The starting design was an antibody Fv set against the copper chaperone CopZ from Bacillaceae. Residues are numbered sequentially along each chain, not by an antibody scheme. Those marked HC (heavy chain) or LC (light chain) are the binder's, and all others are the target's.

Target sequence: MELTLEVNGMSCEKCRESVKDALQTLEGVHGVEVLLESGKVHIAYDEAYVSKGLMKEAVRAQGYEAVG

Starting design: VH: QVQLLESGGKLVKPGGSLRLSCAASGFTFSDYWMIWIRQAPGKGLEWISYINRGGNLTIYADSLMGRFTISRDNAKNSLYLQMNSLRTEDTAVYYCARRGSISFDSSGNYLFSVHWGQGTLVTVSS VL: DIVMTQSPLSLPVTPGEPASISCRSSQSLVTITGLNQLEWYLQKPGQSPQLLIYLASNRASGVPDRFSGSGSGTDFTLKISRVEAEDAGVYYCMQDYSDHDTFGGGTKVEIK

Folding the sequences together gives this model.
Amino acid sequence: MELTLEVNGMSCEKCRESVKDALQTLEGVHGVEVLLESGKVHIAYDEAYVSKGLMKEAVRAQGYEAVG
Amino acid sequence: QVQLLESGGKLVKPGGSLRLSCAASGFTFSDYWMIWIRQAPGKGLEWISYINRGGNLTIYADSLMGRFTISRDNAKNSLYLQMNSLRTEDTAVYYCARRGSISFDSSGNYLFSVHWGQGTLVTVSS
Amino acid sequence: DIVMTQSPLSLPVTPGEPASISCRSSQSLVTITGLNQLEWYLQKPGQSPQLLIYLASNRASGVPDRFSGSGSGTDFTLKISRVEAEDAGVYYCMQDYSDHDTFGGGTKVEIK
Repeated sequence: MELTLEVNGMSCEKCRESVKDALQTLEGVHGVEVLLESGKVHIAYDEAYVSKGLMKEAVRAQGYEAVG
Repeated sequence: QVQLLESGGKLVKPGGSLRLSCAASGFTFSDYWMIWIRQAPGKGLEWISYINRGGNLTIYADSLMGRFTISRDNAKNSLYLQMNSLRTEDTAVYYCARRGSISFDSSGNYLFSVHWGQGTLVTVSS
Repeated sequence: DIVMTQSPLSLPVTPGEPASISCRSSQSLVTITGLNQLEWYLQKPGQSPQLLIYLASNRASGVPDRFSGSGSGTDFTLKISRVEAEDAGVYYCMQDYSDHDTFGGGTKVEIK
């Protein structure tokens, strides 16, 4: 499965890597790509292990707004 | 049991170089950001540098003026700090630390941890 | 860099009494999602620092509930409801909001 989130507040290199790492910590997330210019995050995942809601909450816990 | 053990601290003359190591065990080293922090004798804590999981992001305190380099070897579970052009004001205990990401337990509560090593003393003196 | 200012510098406390430590940042530490990226650490005599509080108010694992953190934006407080002898040491606040982490200058808690 693939999901693209729009992530607001992610304006720095530390911010991008923190979001990427938080998502990669979730069981079932296989790939994360951050498109810094657009603020979009592309996620490849197994929906048997992780939900869209949990991925959004992982991003929000780092301090950034996730829409998608 | 999480363990971080710094080594390599010793007496060096001003202008010299020194490489510190931090050996990690008891956890998956490649899952964590690593940090160097120092503390001059009788003084407070000063962040020096951090490095992300893969080593592709390194950030340094401006006070280092480009003299130090952080690196990691995930295959050897080791963190390094290369210190060049050492000055007397670099005299400190140097700590490595492991910083996790904010995560969730099975009840949905936040989990977060930072573990520090014991430190290694660097003395820069004539 | 974000400057972190702690007060008091030194805090003598009688065992069983409360203690309160202030930390002020030179700019807001609140994220767009309302999280304050402020941590508290304790360094006991002769030991490495240990994490007490993260996100301004969350206790780290194993930290007794007599420790509580509060505040938002630029003003933060660590409280110890009933100080015990083992709480002696230097307390530091630290911000993780910007690319450069910065610590406060420390507050030394001494047991009278």

The Fv lay across two CopZ helices. CDR-H1, CDR-H2 and CDR-L3 met the one carrying Lys14, Glu17 and Asp21. CDR-H3 rested on the other around Ala61, and CDR-L1 covered its end, the Gly63 loop and the neighbouring strands. All structures and binding effects here were computed, and however plausible, none was measured.

The first variant was HC Arg53Asn. Predicted call: greatly reduced binding. In CDR-H2, the arginine had formed a salt bridge with Asp21 and hydrogen bonds to that residue's backbone and to Thr25. Asparagine is shorter and neutral, so it probably could not replace them. The variant could not be placed reliably on CopZ.

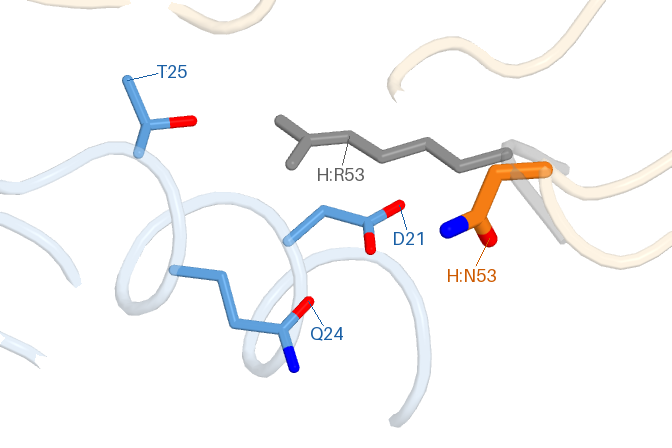
HC Arg53Asn laid onto the parent's pose near Asp21, Gln24 and Thr25, with the old side chain gray, the new one orange and target residues blue. These views use one predicted model apiece and draw its polar contacts as dashes; a bond that most other predictions lack is treated as absent in the text.

The predicted effect of HC Trp33Tyr on affinity was beneficial. The CDR-H1 tryptophan had lain against Lys14, Glu17 and Asp21, hydrogen-bonding to the last, whereas tyrosine only grazed Asp21. However, HC Asn52 now packed against Glu17, HC Ile59 against Lys14 and HC Ser101 against Ala22, although LC hydrogen bonds to Lys14 and Arg60 were lost. The smaller ring may have let its neighbours settle closer. This variant became the parent sequence.

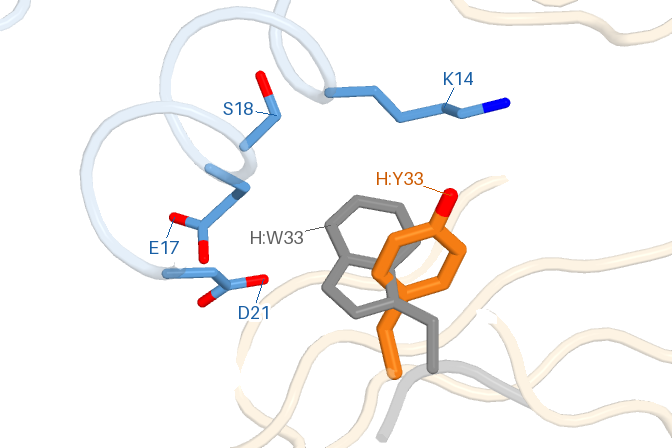
HC Trp33Tyr beside target Lys14, Glu17, Ser18 and Asp21.

LC Asp101Arg appeared, in the model, to impair binding severely. The CDR-L3 aspartate had been salt-bridged to Lys14. Reversing its charge presumably turned attraction into repulsion, and no dependable pose emerged.

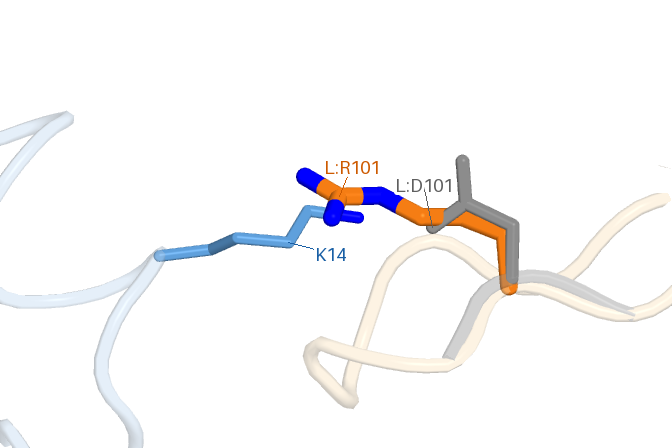
LC Asp101Arg laid onto the parent's pose near target Lys14.

The LC Thr31Ser variant was predicted to lose much of its affinity. This CDR-L1 threonine had packed against Gly63 and hydrogen-bonded to its backbone. Serine keeps the hydroxyl, so the missing methyl may have mattered for packing or loop shape. With the variant's placement uncertain, the contacts did not explain so large a loss.

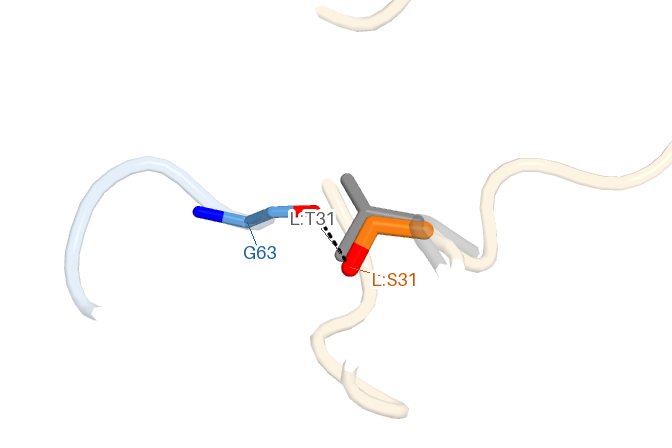
LC Thr31Ser beside target Gly63.

The model suggested that HC Tyr50Asn left affinity far lower than before. The CDR-H2 ring had rested against Lys14, whose long hydrocarbon stem suits an aromatic neighbour. A small amide likely could not provide that surface, and the complex was no longer modelled with confidence.

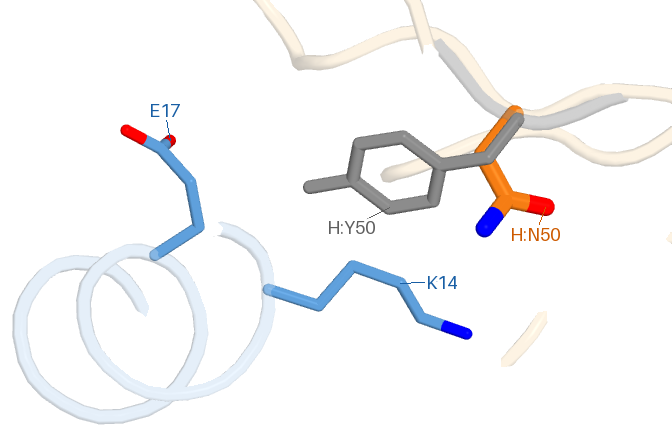
HC Tyr50Asn laid onto the parent's pose near target Lys14 and Glu17.

There was reason to expect that HC Arg53Tyr made binding much weaker. Tyrosine offers bulk and a hydroxyl but cannot form a salt bridge with Asp21. Like asparagine, it gave no trustworthy pose, suggesting that size alone could not stand in for the charge.

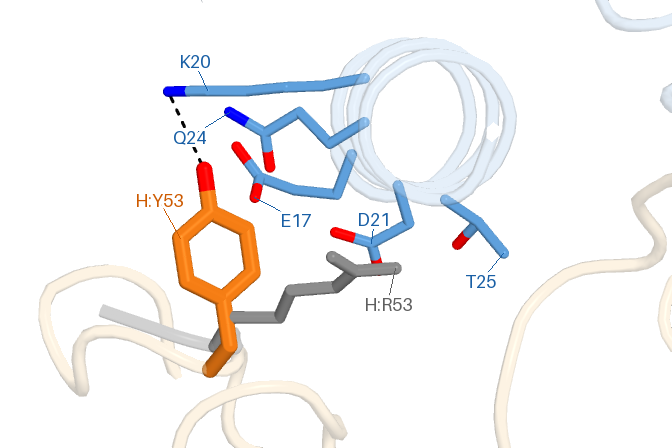
HC Arg53Tyr among target Glu17, Lys20, Asp21, Gln24 and Thr25.

Next came HC Tyr110Lys, and the predicted call was sharply reduced binding. The CDR-H3 tyrosine had packed against Ala61. A flexible, charged lysine was probably a poor cover for that small nonpolar side chain, and the binding mode became uncertain.

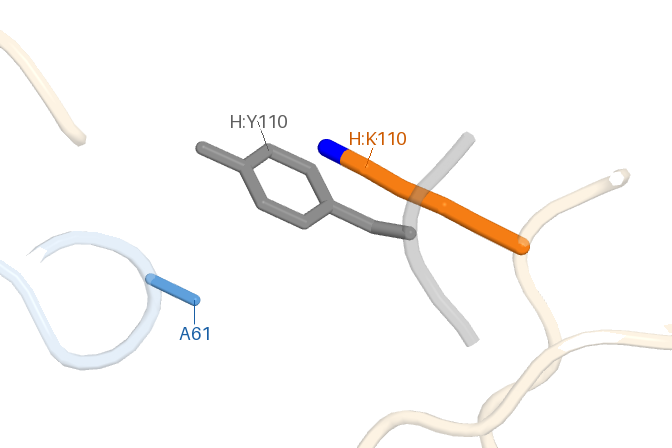
HC Tyr110Lys laid onto the parent's pose near target Ala61.

For LC Thr33Tyr, the expected effect on affinity was strongly beneficial. In the parent sequence, this CDR-L1 threonine had touched Gly63, Tyr64 and Glu65 and hydrogen-bonded to the Gly63 backbone. Tyrosine held Gly63 backbone to backbone, stayed against Tyr64 and reached Arg60. HC Ile102 also gained packing against Ala61, and LC Ile32 against Glu65. The broad ring probably covered this helix end more fully. The swap was carried forward.

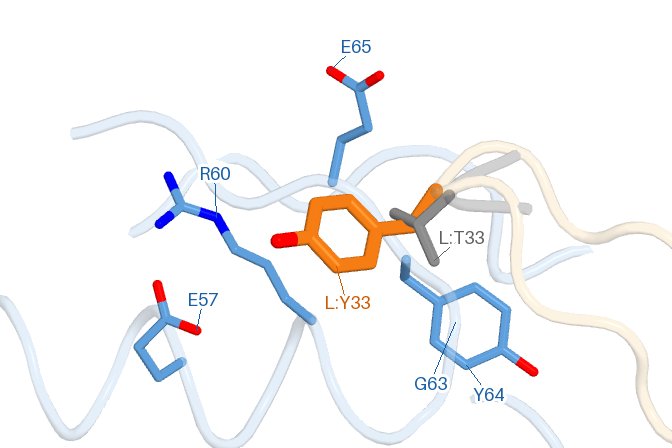
LC Thr33Tyr among target Glu57, Arg60, Gly63, Tyr64 and Glu65.

HC Ile102Pro appeared to impair predicted binding heavily. The CDR-H3 isoleucine had packed against Ala61 and Gln62, with its backbone hydrogen-bonded to Gln62. Proline touched Ala22 instead, and HC Ser101 lost its own contact there. Proline has no backbone NH and restricts loop shape, either of which could have cost the hold on Gln62.

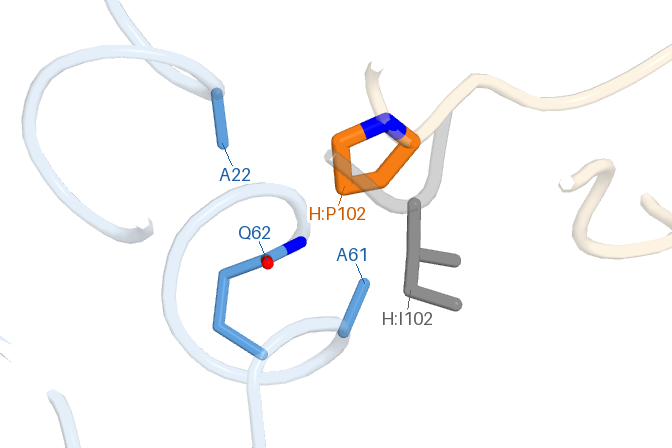
HC Ile102Pro near target Ala22, Ala61 and Gln62.

The HC Arg53Asp variant was expected to lose a great deal of affinity. It put a negative charge where arginine had paired with Asp21, probably adding repulsion to the loss of the salt bridge. Again, no reliable pose was found.

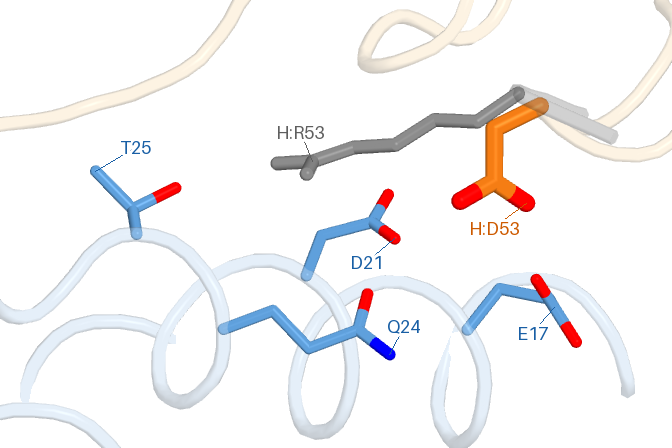
HC Arg53Asp laid onto the parent's pose near target Glu17, Asp21, Gln24 and Thr25.

The model suggested that HC Ser101Pro, HC Phe104Leu and LC Ile32Thr together left affinity higher than before. In CDR-H3, the proline added Asp21 to the serine's contact with Ala22, while the leucine kept Glu57 but gave up Ala58 and Ala61. In CDR-L1, isoleucine had simply packed against Asn8, Tyr64 and Glu65. Threonine packed against Asn8 and Gly9 and hydrogen-bonded to the backbones of Asn8, Glu65 and Gly63, the last through its own backbone. A small hydroxyl side chain plausibly suited these exposed backbone groups, but no single swap could be credited. All three entered the parent sequence.

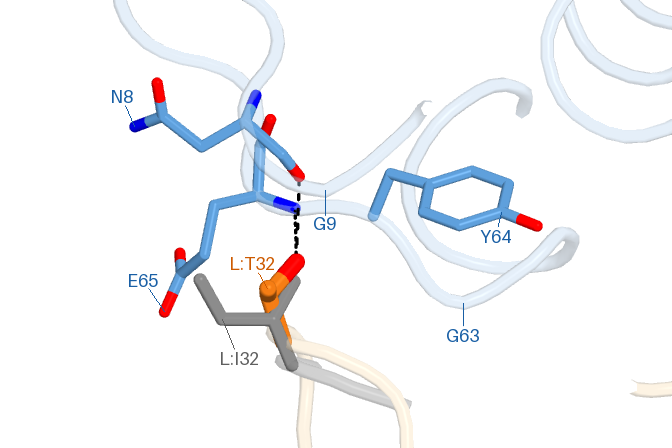
LC Ile32Thr among target Asn8, Gly9, Gly63, Tyr64 and Glu65.

With HC Leu57Pro, HC Leu104Val and LC Thr32Arg combined, there was reason to expect much weaker binding. The CDR-H2 proline kept the leucine's contacts with Glu13 and Glu17, and the valine added Leu54 and Ala58 to Glu57. The arginine lay against Asn8, Gly9 and Glu65 but made none of the threonine's hydrogen bonds. That loss may have been responsible, though strain from the proline or an effect of the valine could not be excluded.

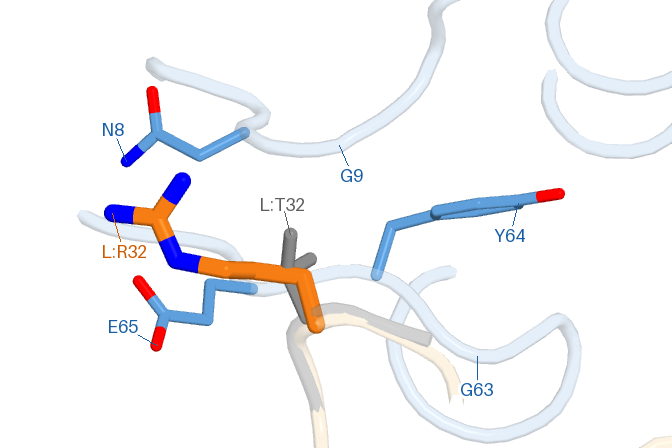
LC Thr32Arg among target Asn8, Gly9, Gly63, Tyr64 and Glu65.

On LC Asp96Ser, the predicted call was essentially no change in binding. The CDR-L3 aspartate had formed a salt bridge with Lys14, and serine made no lasting contact with CopZ. LC Asp101 may have been enough to satisfy the lysine. The parent sequence was kept.

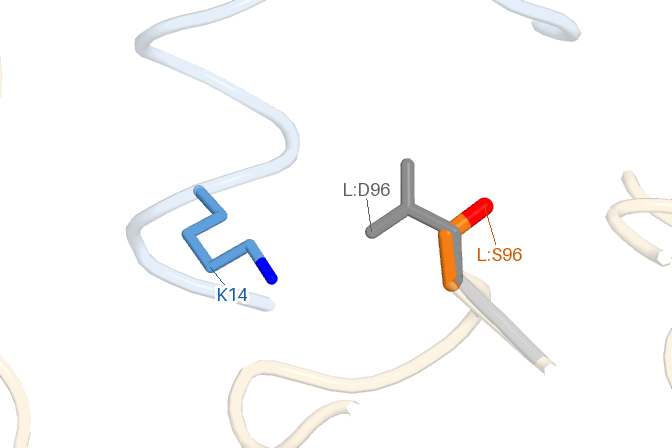
LC Asp96Ser near target Lys14.

Little or no effect on affinity was expected from HC Pro101Thr. Proline had packed against Asp21 and Ala22, while threonine only brushed these, Ser18 and Gln62. Close packing here seemed dispensable, but the swap offered no gain and was not adopted.

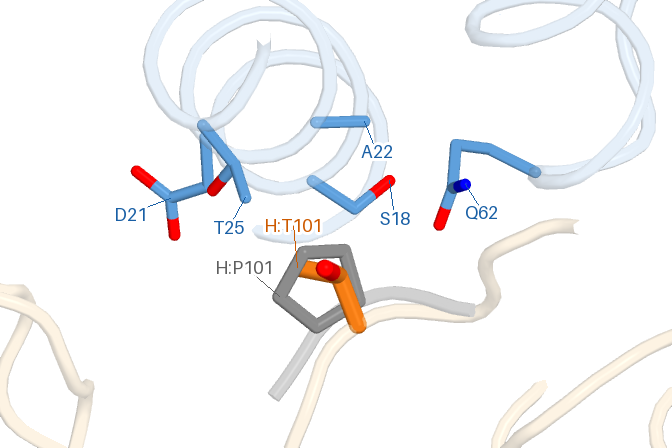
HC Pro101Thr near target Ser18, Asp21, Ala22, Thr25 and Gln62.

Together, HC Tyr33Arg, HC Asn52Thr and LC Ser98Tyr appeared to impair binding in the model. Where tyrosine had grazed Asp21, arginine formed a salt bridge and packed against Ser18. The CDR-H2 threonine still touched Glu17 but lacked the asparagine's hydrogen bond, and the CDR-L3 tyrosine, like the serine, only skimmed the Cys12 and Lys14 area. HC Pro101 also lost Asp21 and Ala22, and LC Asp99 lost its packing against Glu13. The new salt bridge apparently did not offset the losses, though the swaps' shares were unresolved.

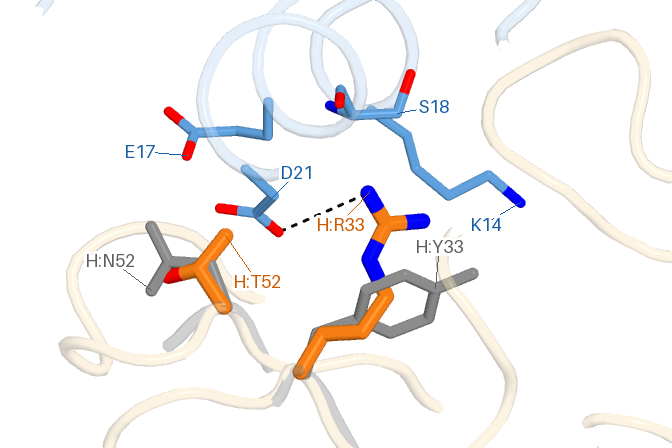
HC Tyr33Arg and HC Asn52Thr near target Lys14, Glu17, Ser18 and Asp21.

The best design overall carried HC Trp33Tyr, HC Ser101Pro, HC Phe104Leu, LC Ile32Thr and LC Thr33Tyr. It was predicted to bind far better than the starting design, with a confidently modelled interface.

Final design: VH: QVQLLESGGKLVKPGGSLRLSCAASGFTFSDYYMIWIRQAPGKGLEWISYINRGGNLTIYADSLMGRFTISRDNAKNSLYLQMNSLRTEDTAVYYCARRGPISLDSSGNYLFSVHWGQGTLVTVSS VL: DIVMTQSPLSLPVTPGEPASISCRSSQSLVTTYGLNQLEWYLQKPGQSPQLLIYLASNRASGVPDRFSGSGSGTDFTLKISRVEAEDAGVYYCMQDYSDHDTFGGGTKVEIK

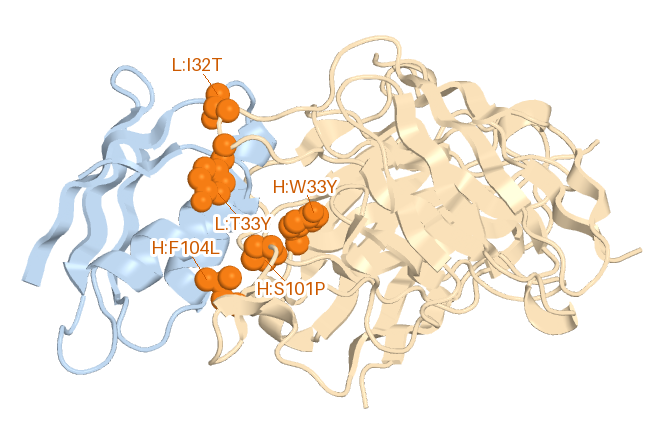
The whole final complex, with CopZ pale blue, the binder pale orange and side chains that differ from the start as orange spheres.

On the charged helix, the predictions favored complementary partners: arginine at HC 53 for Asp21, and aspartate at LC 101 with an aromatic ring at HC 50 for Lys14. At HC 33, tyrosine was preferred to the bulkier tryptophan. Around Ala61, they favored the nonpolar surfaces of HC Ile102 and HC Tyr110. Along the Gly63 loop, they favored threonine at LC 31, a broad tyrosine at LC 33 and, less certainly, threonine at LC 32, all hydrogen-bonding to the target's backbone. LC 96 and HC 101 tolerated small polar replacements.

The predictions argued against removing or reversing the charge at HC 53, reversing it at LC 101, shrinking HC Tyr50 or LC Thr31, and putting lysine at HC 110 or proline at HC 102.